The target was a DUF6869 domain-containing protein.

Target sequence: MLLDPKIVAQFWLAYWDKSIPERERELSSWVEDLLANAIWKDAEYSLAIVEAIHEADHEQKLIEVFAAGPVEDLLANHGNAVINRIEQKARSDNAFAQVLGGVWQNTMTDEIWNRVKAVRDTSIWADPRR

Starting nanobody, numbered sequentially rather than by an antibody scheme: QVQLVESGGGLVQTGGSLRLSCAASGRTFSIKIMGWFRQAPGKEREFVSSIIWSVGITFYANSVKGRFTISRDNAKNTVYLQMNSLKAEDTAVYYCAAGTEYDIYPDREELYDYWGQGTQVTVSS

A model of the two together, with the target as the first chain:
Amino acid sequence: MLLDPKIVAQFWLAYWDKSIPERERELSSWVEDLLANAIWKDAEYSLAIVEAIHEADHEQKLIEVFAAGPVEDLLANHGNAVINRIEQKARSDNAFAQVLGGVWQNTMTDEIWNRVKAVRDTSIWADPRR
Amino acid sequence: QVQLVESGGGLVQTGGSLRLSCAASGRTFSIKIMGWFRQAPGKEREFVSSIIWSVGITFYANSVKGRFTISRDNAKNTVYLQMNSLKAEDTAVYYCAAGTEYDIYPDREELYDYWGQGTQVTVSS
Repeated sequence: MLLDPKIVAQFWLAYWDKSIPERERELSSWVEDLLANAIWKDAEYSLAIVEAIHEADHEQKLIEVFAAGPVEDLLANHGNAVINRIEQKARSDNAFAQVLGGVWQNTMTDEIWNRVKAVRDTSIWADPRR
Repeated sequence: QVQLVESGGGLVQTGGSLRLSCAASGRTFSIKIMGWFRQAPGKEREFVSSIIWSVGITFYANSVKGRFTISRDNAKNTVYLQMNSLKAEDTAVYYCAAGTEYDIYPDREELYDYWGQGTQVTVSS
């Protein structure tokens, strides 16, 4: 009985929304711990949360935090399990390809990292040589 | 370092209602999640309901969804289980449990570090 990924995504967006006072954002801090736990334990659920965050962040206001946080962590921990679907999403969704432009190799194998680089769009990033 | 005391169990007829309480004491600032499990004679203990302490998000087993409601009173460090439309299959010892970590699987017993002694709920047909 997992929490709906859309609900997790809404709390994640609220936690990082700098237009909300820090004290109010801290009420959502549990979502960072829950998301870290999800990435550690369940690649499929984590991917569902990543997809829900991407869909909810319509203007990509949090693209830097999203790319460098949950997207990079998912690929670093579960690259083999998710890379095919990450590639499919990047090919069908240019905004997601742009998210991948902000992902660092981290602990990814060279094989996974090369596949990420092949589908990413770095055009909006100041240092695309990551 | 956390003590949990359940109360409110008893005998009730089918279709009736009962409210369980679980008061936490000790190092209660460390509690992240509280919940209820139950064990009928000869069966494994099963998840009933839980609540994320800081934000009040709730989880229910399918067998109790729509009939049971978990709630909290943070000032009293207490969780409640309102049980409505009780059935014979709800007869069990009900255990309060508390955990100090967040987890995506709120129904797993290993999430919960502290357990009460249990309170008997008996639903007569």

Every structure and outcome described here came from prediction, and none was measured.

## Design 1: positions 104 and 107

The binder's CDR3 loop received I to V at position 104 and D to V at position 107. The starting nanobody, which served as the first reference, had no reliable placement on the target, so neither old residue had known partners. The pair was inferior by the score and was dropped. The placement remained uncertain, leaving no contacts to explain the loss.

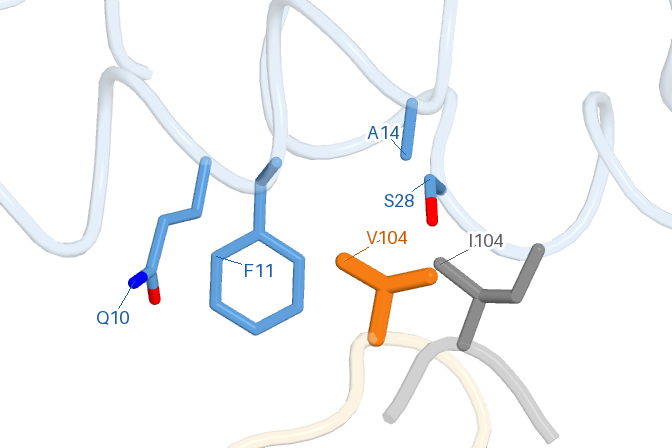
I to V at position 104, with the old binder laid onto the new pose, the old side chain gray, the new one orange and target Q10, F11, A14 and S28 blue. Here and below, any dashes link polar atoms that lie close in one sampled model; the text follows the consensus of the predictions, so the two can differ.

## Design 2: position 111

Again from the unplaced starting nanobody, CDR3 received L to D at position 111. This was predicted to be advantageous and became the reference. The binder now had a credible pose, although its D111 made no consistent contact with the target. Exchanging a greasy side chain for a charged one may have suited the loop's surroundings, but the contacts did not show why.

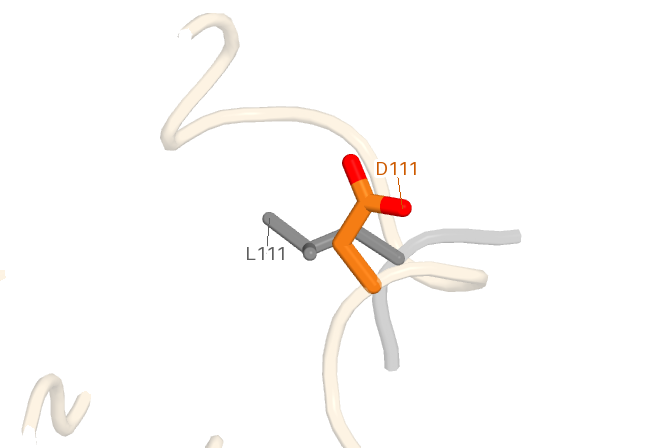
L to D at position 111, with no target residue near enough to draw.

## Design 3: position 54

In CDR2, S to K at position 54 replaced a serine that hydrogen-bonded to the backbone of target L27. The result was a large predicted loss, and serine stayed. The binder could no longer be placed reliably, perhaps because a long, charged lysine fitted poorly against this part of the target.

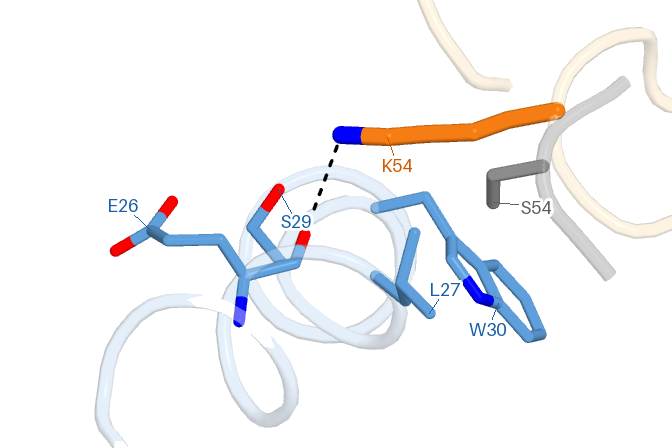
S to K at position 54, beside target E26, L27, S29 and W30.

## Design 4: position 106

P to Y at position 106 replaced a CDR3 proline that rested against target M1. The design was inferior by the score and was set aside. The tyrosine only grazed target M1 and L34. Binder Y102 gained contact with target D33, while binder K32 lost its salt bridge to that residue. The bulky ring probably shifted the loop without finding a good seat of its own.

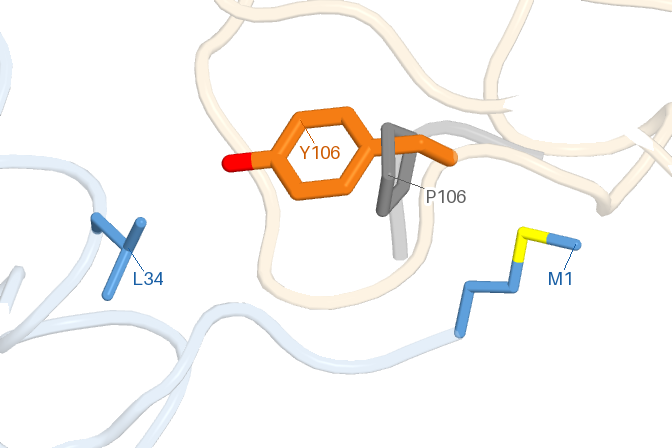
P to Y at position 106, near target M1 and L34.

## Design 5: positions 104 and 108

CDR3 received I to L at position 104 and R to S at position 108. The isoleucine had lain against target L2, L34, N37, A38 and Y45, whereas the arginine had no regular partner. Together they gave a predicted gain and a new reference.

The leucine met target L2, A38, K41 and Y45, the serine stayed free of the target, and binder P106 loosened from target M1. Leucine apparently suited this largely nonpolar patch, but either replacement could have supplied the gain.

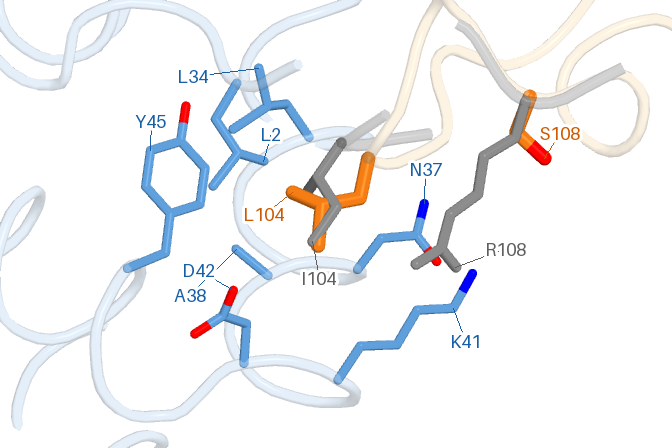
I to L at position 104 and R to S at position 108, with target L2, L34, A38, K41 and Y45.

## Design 6: positions 57 and 102

I to F at position 57 came with Y to N at position 102. The CDR2 isoleucine had touched target F11 and W30. The CDR3 tyrosine had leaned on target W30 and L34, with backbone hydrogen bonds to D33 and N37. The pair was predicted to be severely damaging and was discarded. No dependable pose remained, and crowding by phenylalanine or removal of the tyrosine ring could each have upset the packing around target W30.

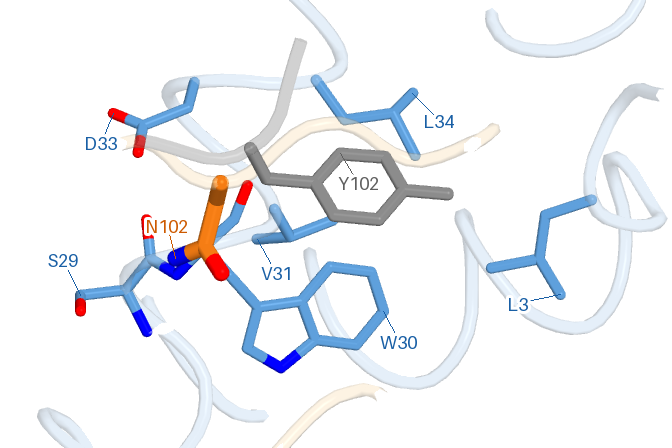
Y to N at position 102, with the variant laid onto the earlier pose near target W30, D33 and L34.

## Design 7: positions 55 and 105

This design combined V to L at position 55 with Y to F at position 105. The valine had sat against target F11 and W30, while the tyrosine touched target L2 and hydrogen-bonded to D42. It was far inferior by the score, so the reference stood. The binder's placement became uncertain. Both replacements were conservative, yet leucine may have been too large, or the missing tyrosine hydroxyl may have mattered.

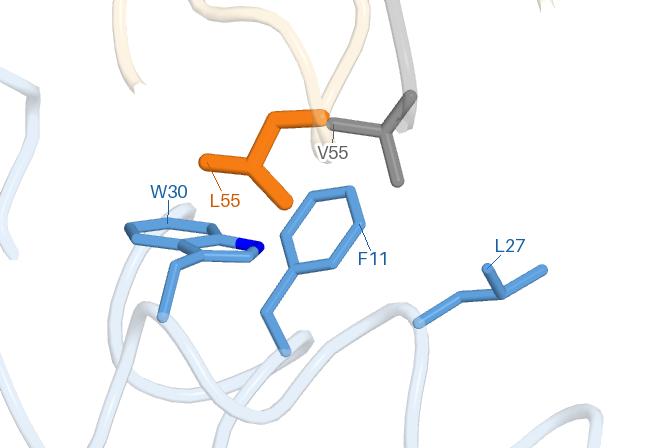
V to L at position 55, beside target F11, L27 and W30.

## Design 8: positions 52, 104 and 106

The replacements were I to M at position 52, L to V at position 104 and P to E at position 106. On the target, the isoleucine had contacted W30, the leucine L2, A38, K41 and Y45, and the proline only the edge of M1. A large predicted loss followed, and none was kept. Without a trustworthy pose the cause was unclear, though valine may have been too short to fill leucine's place.

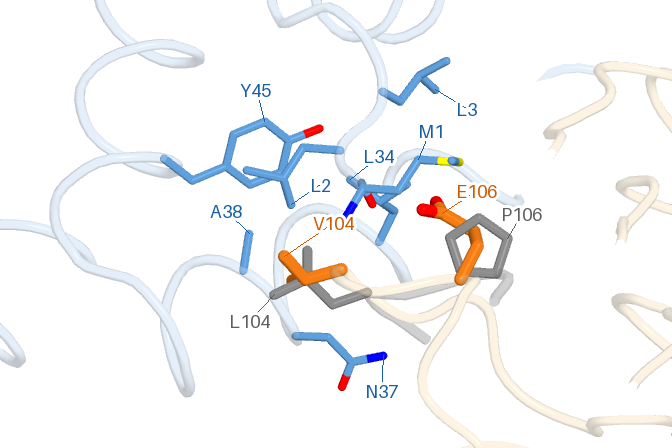
L to V at position 104 and P to E at position 106, with target M1, L2, A38 and Y45.

## Design 9: positions 29 and 103

F to D at position 29, in CDR1, accompanied D to E at position 103, in CDR3. The phenylalanine had no lasting target contact, and the old aspartate formed a salt bridge with target K41. The design was superior by the score and became the reference.

Binder E103 kept the salt bridge, and binder D29 stayed off the interface. The longer acid may have reached the lysine more comfortably, but the unchanged contacts could not single out either replacement.

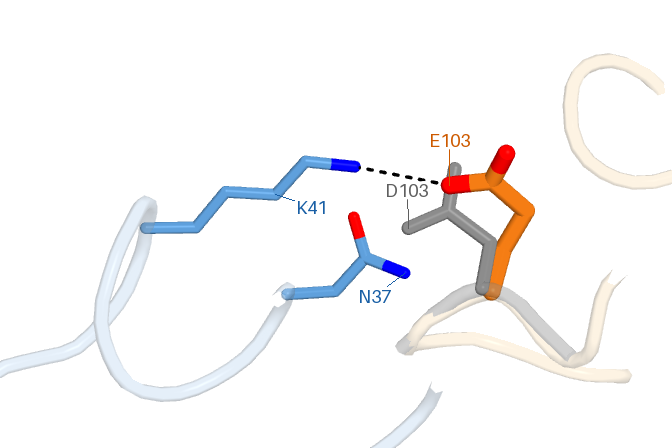
D to E at position 103, near target N37 and K41.

## Design 10: positions 54, 99 and 104

The binder received S to I at position 54, G to K at position 99 and L to I at position 104. The serine had touched target L27 and hydrogen-bonded to its backbone, the glycine had no stable partner, and the leucine lay against target L2, N37, A38, K41 and Y45. The combination was predicted to be advantageous and was carried forward.

Binder I54 covered target L27 and W30, while binder K99 found no regular partner. The restored I104 regained target L34 and made a backbone hydrogen bond to target N37, which also bonded to binder E103. Binder I57 reached target L3, but binder F59 left target M1. At target D33, binder Y102 traded a backbone hydrogen bond for packing, and binder K32 lost its salt bridge. Added nonpolar contact with W30 and new bonds to N37 plausibly outweighed these losses, though no replacement was tested alone.

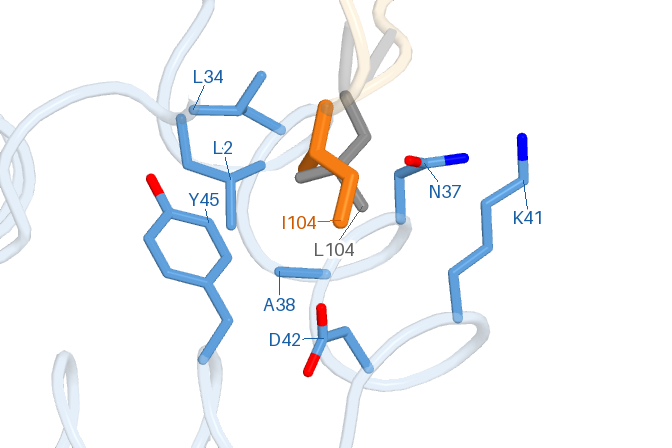
L to I at position 104, among target L2, L34, N37, A38 and Y45.

## Design 11: positions 101, 103 and 106

CDR3 received E to S at position 101, E to D at position 103 and P to I at position 106. Binder E101 had no persistent contact, E103 bonded to target N37 and K41, and the proline rested on target M1. The set was predicted to be tolerated, with no clear gain, and the reference was retained.

Binder D103 kept the salt bridge but lost target N37, and binder S101 remained unengaged. The backbone of target M1 now hydrogen-bonded to binder D107 and to the backbone of binder I106, while binder F59 packed against M1. Gains there may have offset the loss at N37.

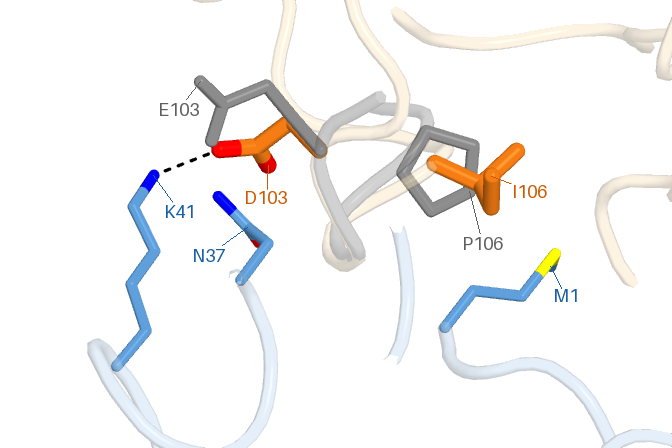
E to D at position 103 and P to I at position 106, with target M1, N37 and K41.

## Design 12: position 106

P to Q at position 106 was made alone, replacing the proline that lay against target M1. It brought a predicted gain and became the reference. The glutamine formed a backbone-to-backbone hydrogen bond with M1, binder D107 also bonded to the M1 backbone, and binder F59 settled against that residue. Binder I57 lost target L3.

Proline has no backbone NH and restricts loop shape, so removing it probably helped the two chains pair. The side chain seemed to matter too, since isoleucine had allowed this pairing and tyrosine had not.

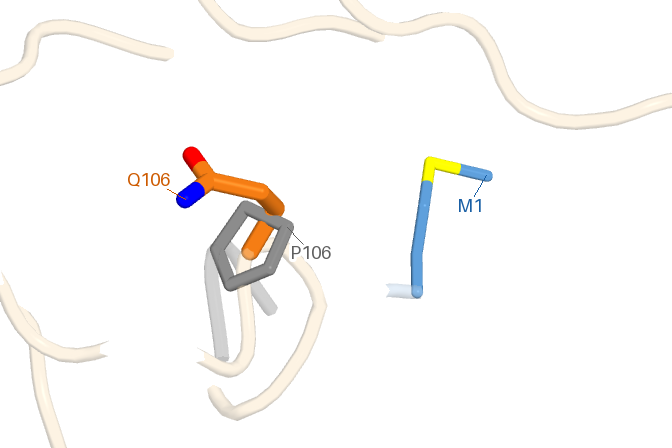
P to Q at position 106, beside target M1.

## Design 13: positions 54 and 107

I to T at position 54 was paired with D to S at position 107. The isoleucine had pressed on target W30, and the aspartate had touched target M1 and bonded to its backbone. The design was far inferior by the score and was dropped. Threonine merely brushed W30, and serine held no steady contact. Two separate parts of the interface had thinned, and either could have caused the loss.

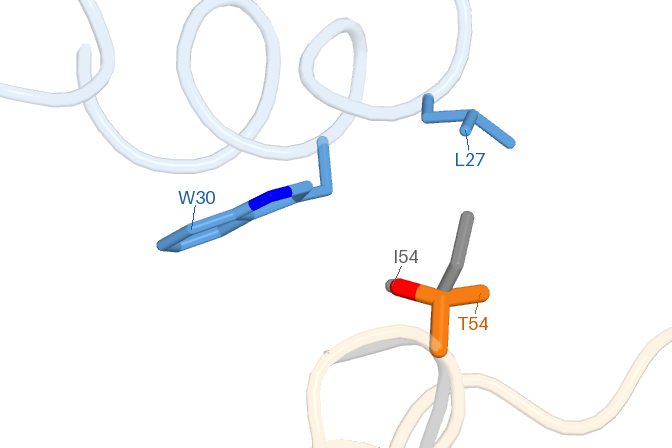
I to T at position 54, near target L27 and W30.

## Design 14: positions 102 and 104

Y to M at position 102 came with I to T at position 104. The tyrosine had covered target W30, D33 and L34. The isoleucine had contacted target L2, L34, N37, A38 and Y45, with a backbone hydrogen bond to N37. The predicted loss was large, and neither was kept.

Methionine retained the tyrosine's partners. Threonine added hydrogen bonds to target N37 and the A38 backbone but gave up L2 and L34. Elsewhere, binder I52 left target W30, binder E103 lost its bond to target N37, and binder I57 regained target L3. The new polar bonds may not have repaid the lost nonpolar packing, although the missing aromatic ring could also have contributed.

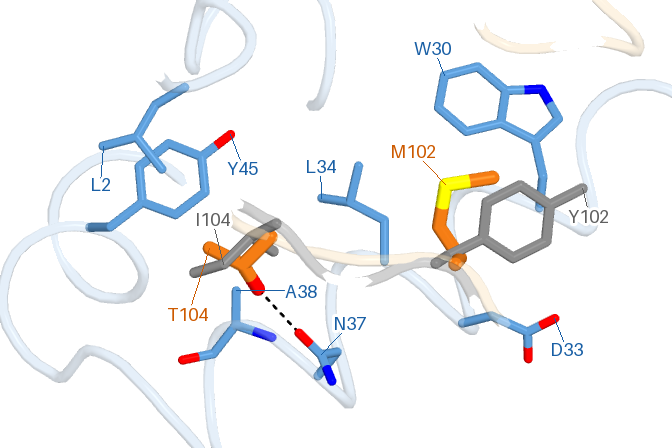
Y to M at position 102 and I to T at position 104, with target L2, W30, L34, N37 and A38.

## Design 15: position 105

Y to K at position 105 replaced a tyrosine that lay against target L2, K41 and D42 and hydrogen-bonded to D42. It was predicted to be strongly damaging, and tyrosine stayed. The lysine only skimmed target M1 and L2, and binder D111 lost a salt bridge that it had by then formed with target K41. A flexible, positive chain was probably a poor substitute for a broad ring beside that target lysine.

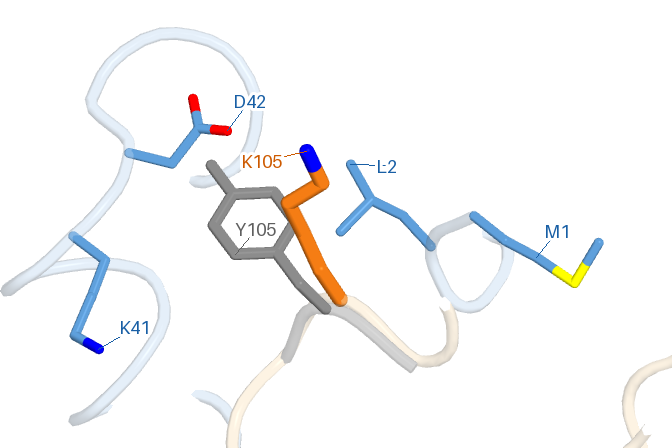
Y to K at position 105, near target M1, L2, K41 and D42.

## Design 16: positions 104 and 105

I to M at position 104 was combined with Y to R at position 105. The isoleucine had occupied the patch of target L2, L34, N37, A38 and Y45, and the tyrosine had spanned target L2, K41 and D42. Far inferior by the score, the design was set aside.

Methionine kept the backbone bond to N37, but its packing moved from L34 and N37 to K41 and D42. Arginine touched L2 and formed a salt bridge with D42. That charge pair apparently could not compensate for the altered packing at one or both positions.

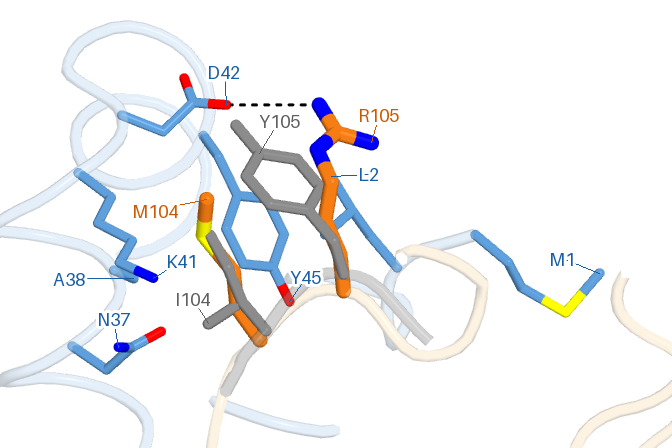
I to M at position 104 and Y to R at position 105, with target L2, N37, K41, D42 and Y45.

## Design 17: position 105

Y to L at position 105 again replaced the ring that met target L2, K41 and D42. A large predicted loss left the reference in place. Leucine reached only L2 and could not supply the hydrogen bond to D42. Hydrophobicity alone therefore seemed insufficient where tyrosine had offered length, a flat face and a polar tip.

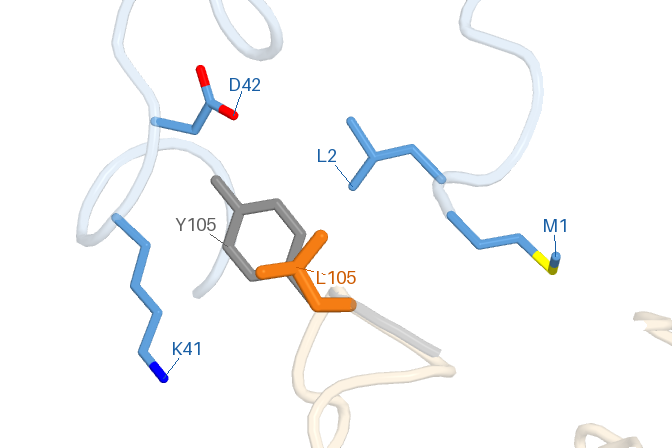
Y to L at position 105, near target M1, L2, K41 and D42.

## Design 18: position 102

Y to R at position 102 replaced the ring lying on target W30, D33 and L34. This was predicted to be severely damaging and was not adopted. The binder had no reliable placement afterward. Although arginine could in principle pair with D33, the nonpolar surface of W30 and L34 probably favored an aromatic partner.

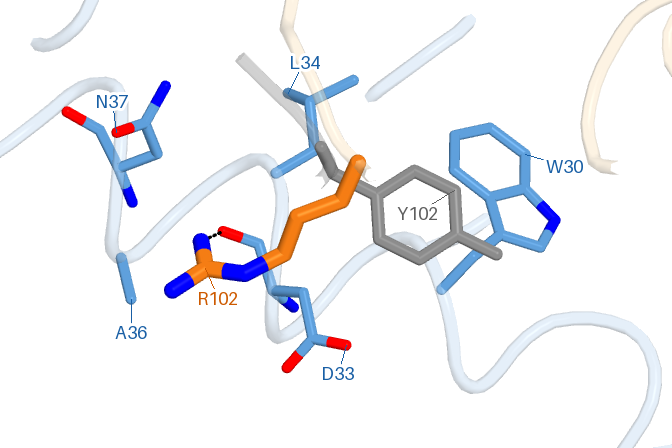
Y to R at position 102, beside target W30, D33, L34 and N37.

## What the predictions favored

Design 12 was the best overall, far superior to the start by the score and with a confidently predicted interface. It carried F to D at position 29, S to I at position 54, G to K at position 99, D to E at position 103, P to Q at position 106, R to S at position 108 and L to D at position 111.

Final sequence: QVQLVESGGGLVQTGGSLRLSCAASGRTDSIKIMGWFRQAPGKEREFVSSIIWIVGITFYANSVKGRFTISRDNAKNTVYLQMNSLKAEDTAVYYCAAKTEYEIYQDSEEDYDYWGQGTQVTVSS

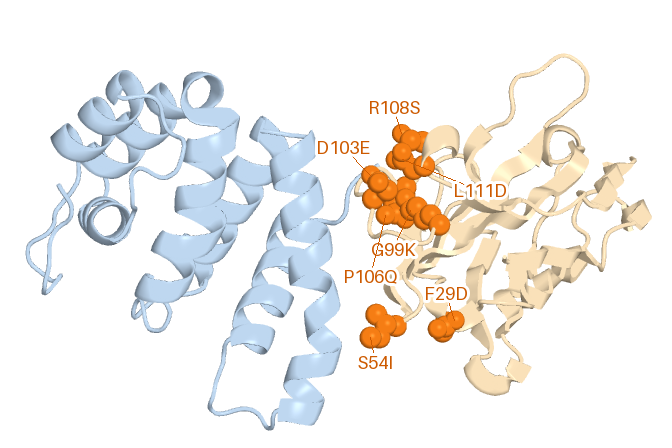
The final complex, with the target pale blue, the binder pale orange and side chains that differ from the start as orange spheres.

The predictions favored nonpolar cover for target W30, supplied by binder I52, I54, V55, I57 and the ring of Y102, with V55 and I57 also reaching target F11. At binder position 104 they favored isoleucine or leucine against target L2, A38 and Y45. At position 105 they favored tyrosine, which both packed and hydrogen-bonded to target D42.

Around this core, the acids at binder positions 103 and 111 paired with target K41, and binder E103 and the I104 backbone bonded to target N37. Binder Q106 and D107 held the backbone of target M1, while framework F47 and F59 packed against that residue. Binder positions 29, 99 and 108 had no demonstrated role at the interface.

The clearest things to avoid, each tested alone, were lysine at position 54, arginine at 102, lysine or leucine at 105, and tyrosine at 106. Larger residues at 55 or 57, threonine at 54, valine, threonine or methionine at 104, and removal of the acid at 107 were disfavored only in combinations. Overall, the predictions favored keeping the close aliphatic and aromatic packing intact and adding polar bonds around it.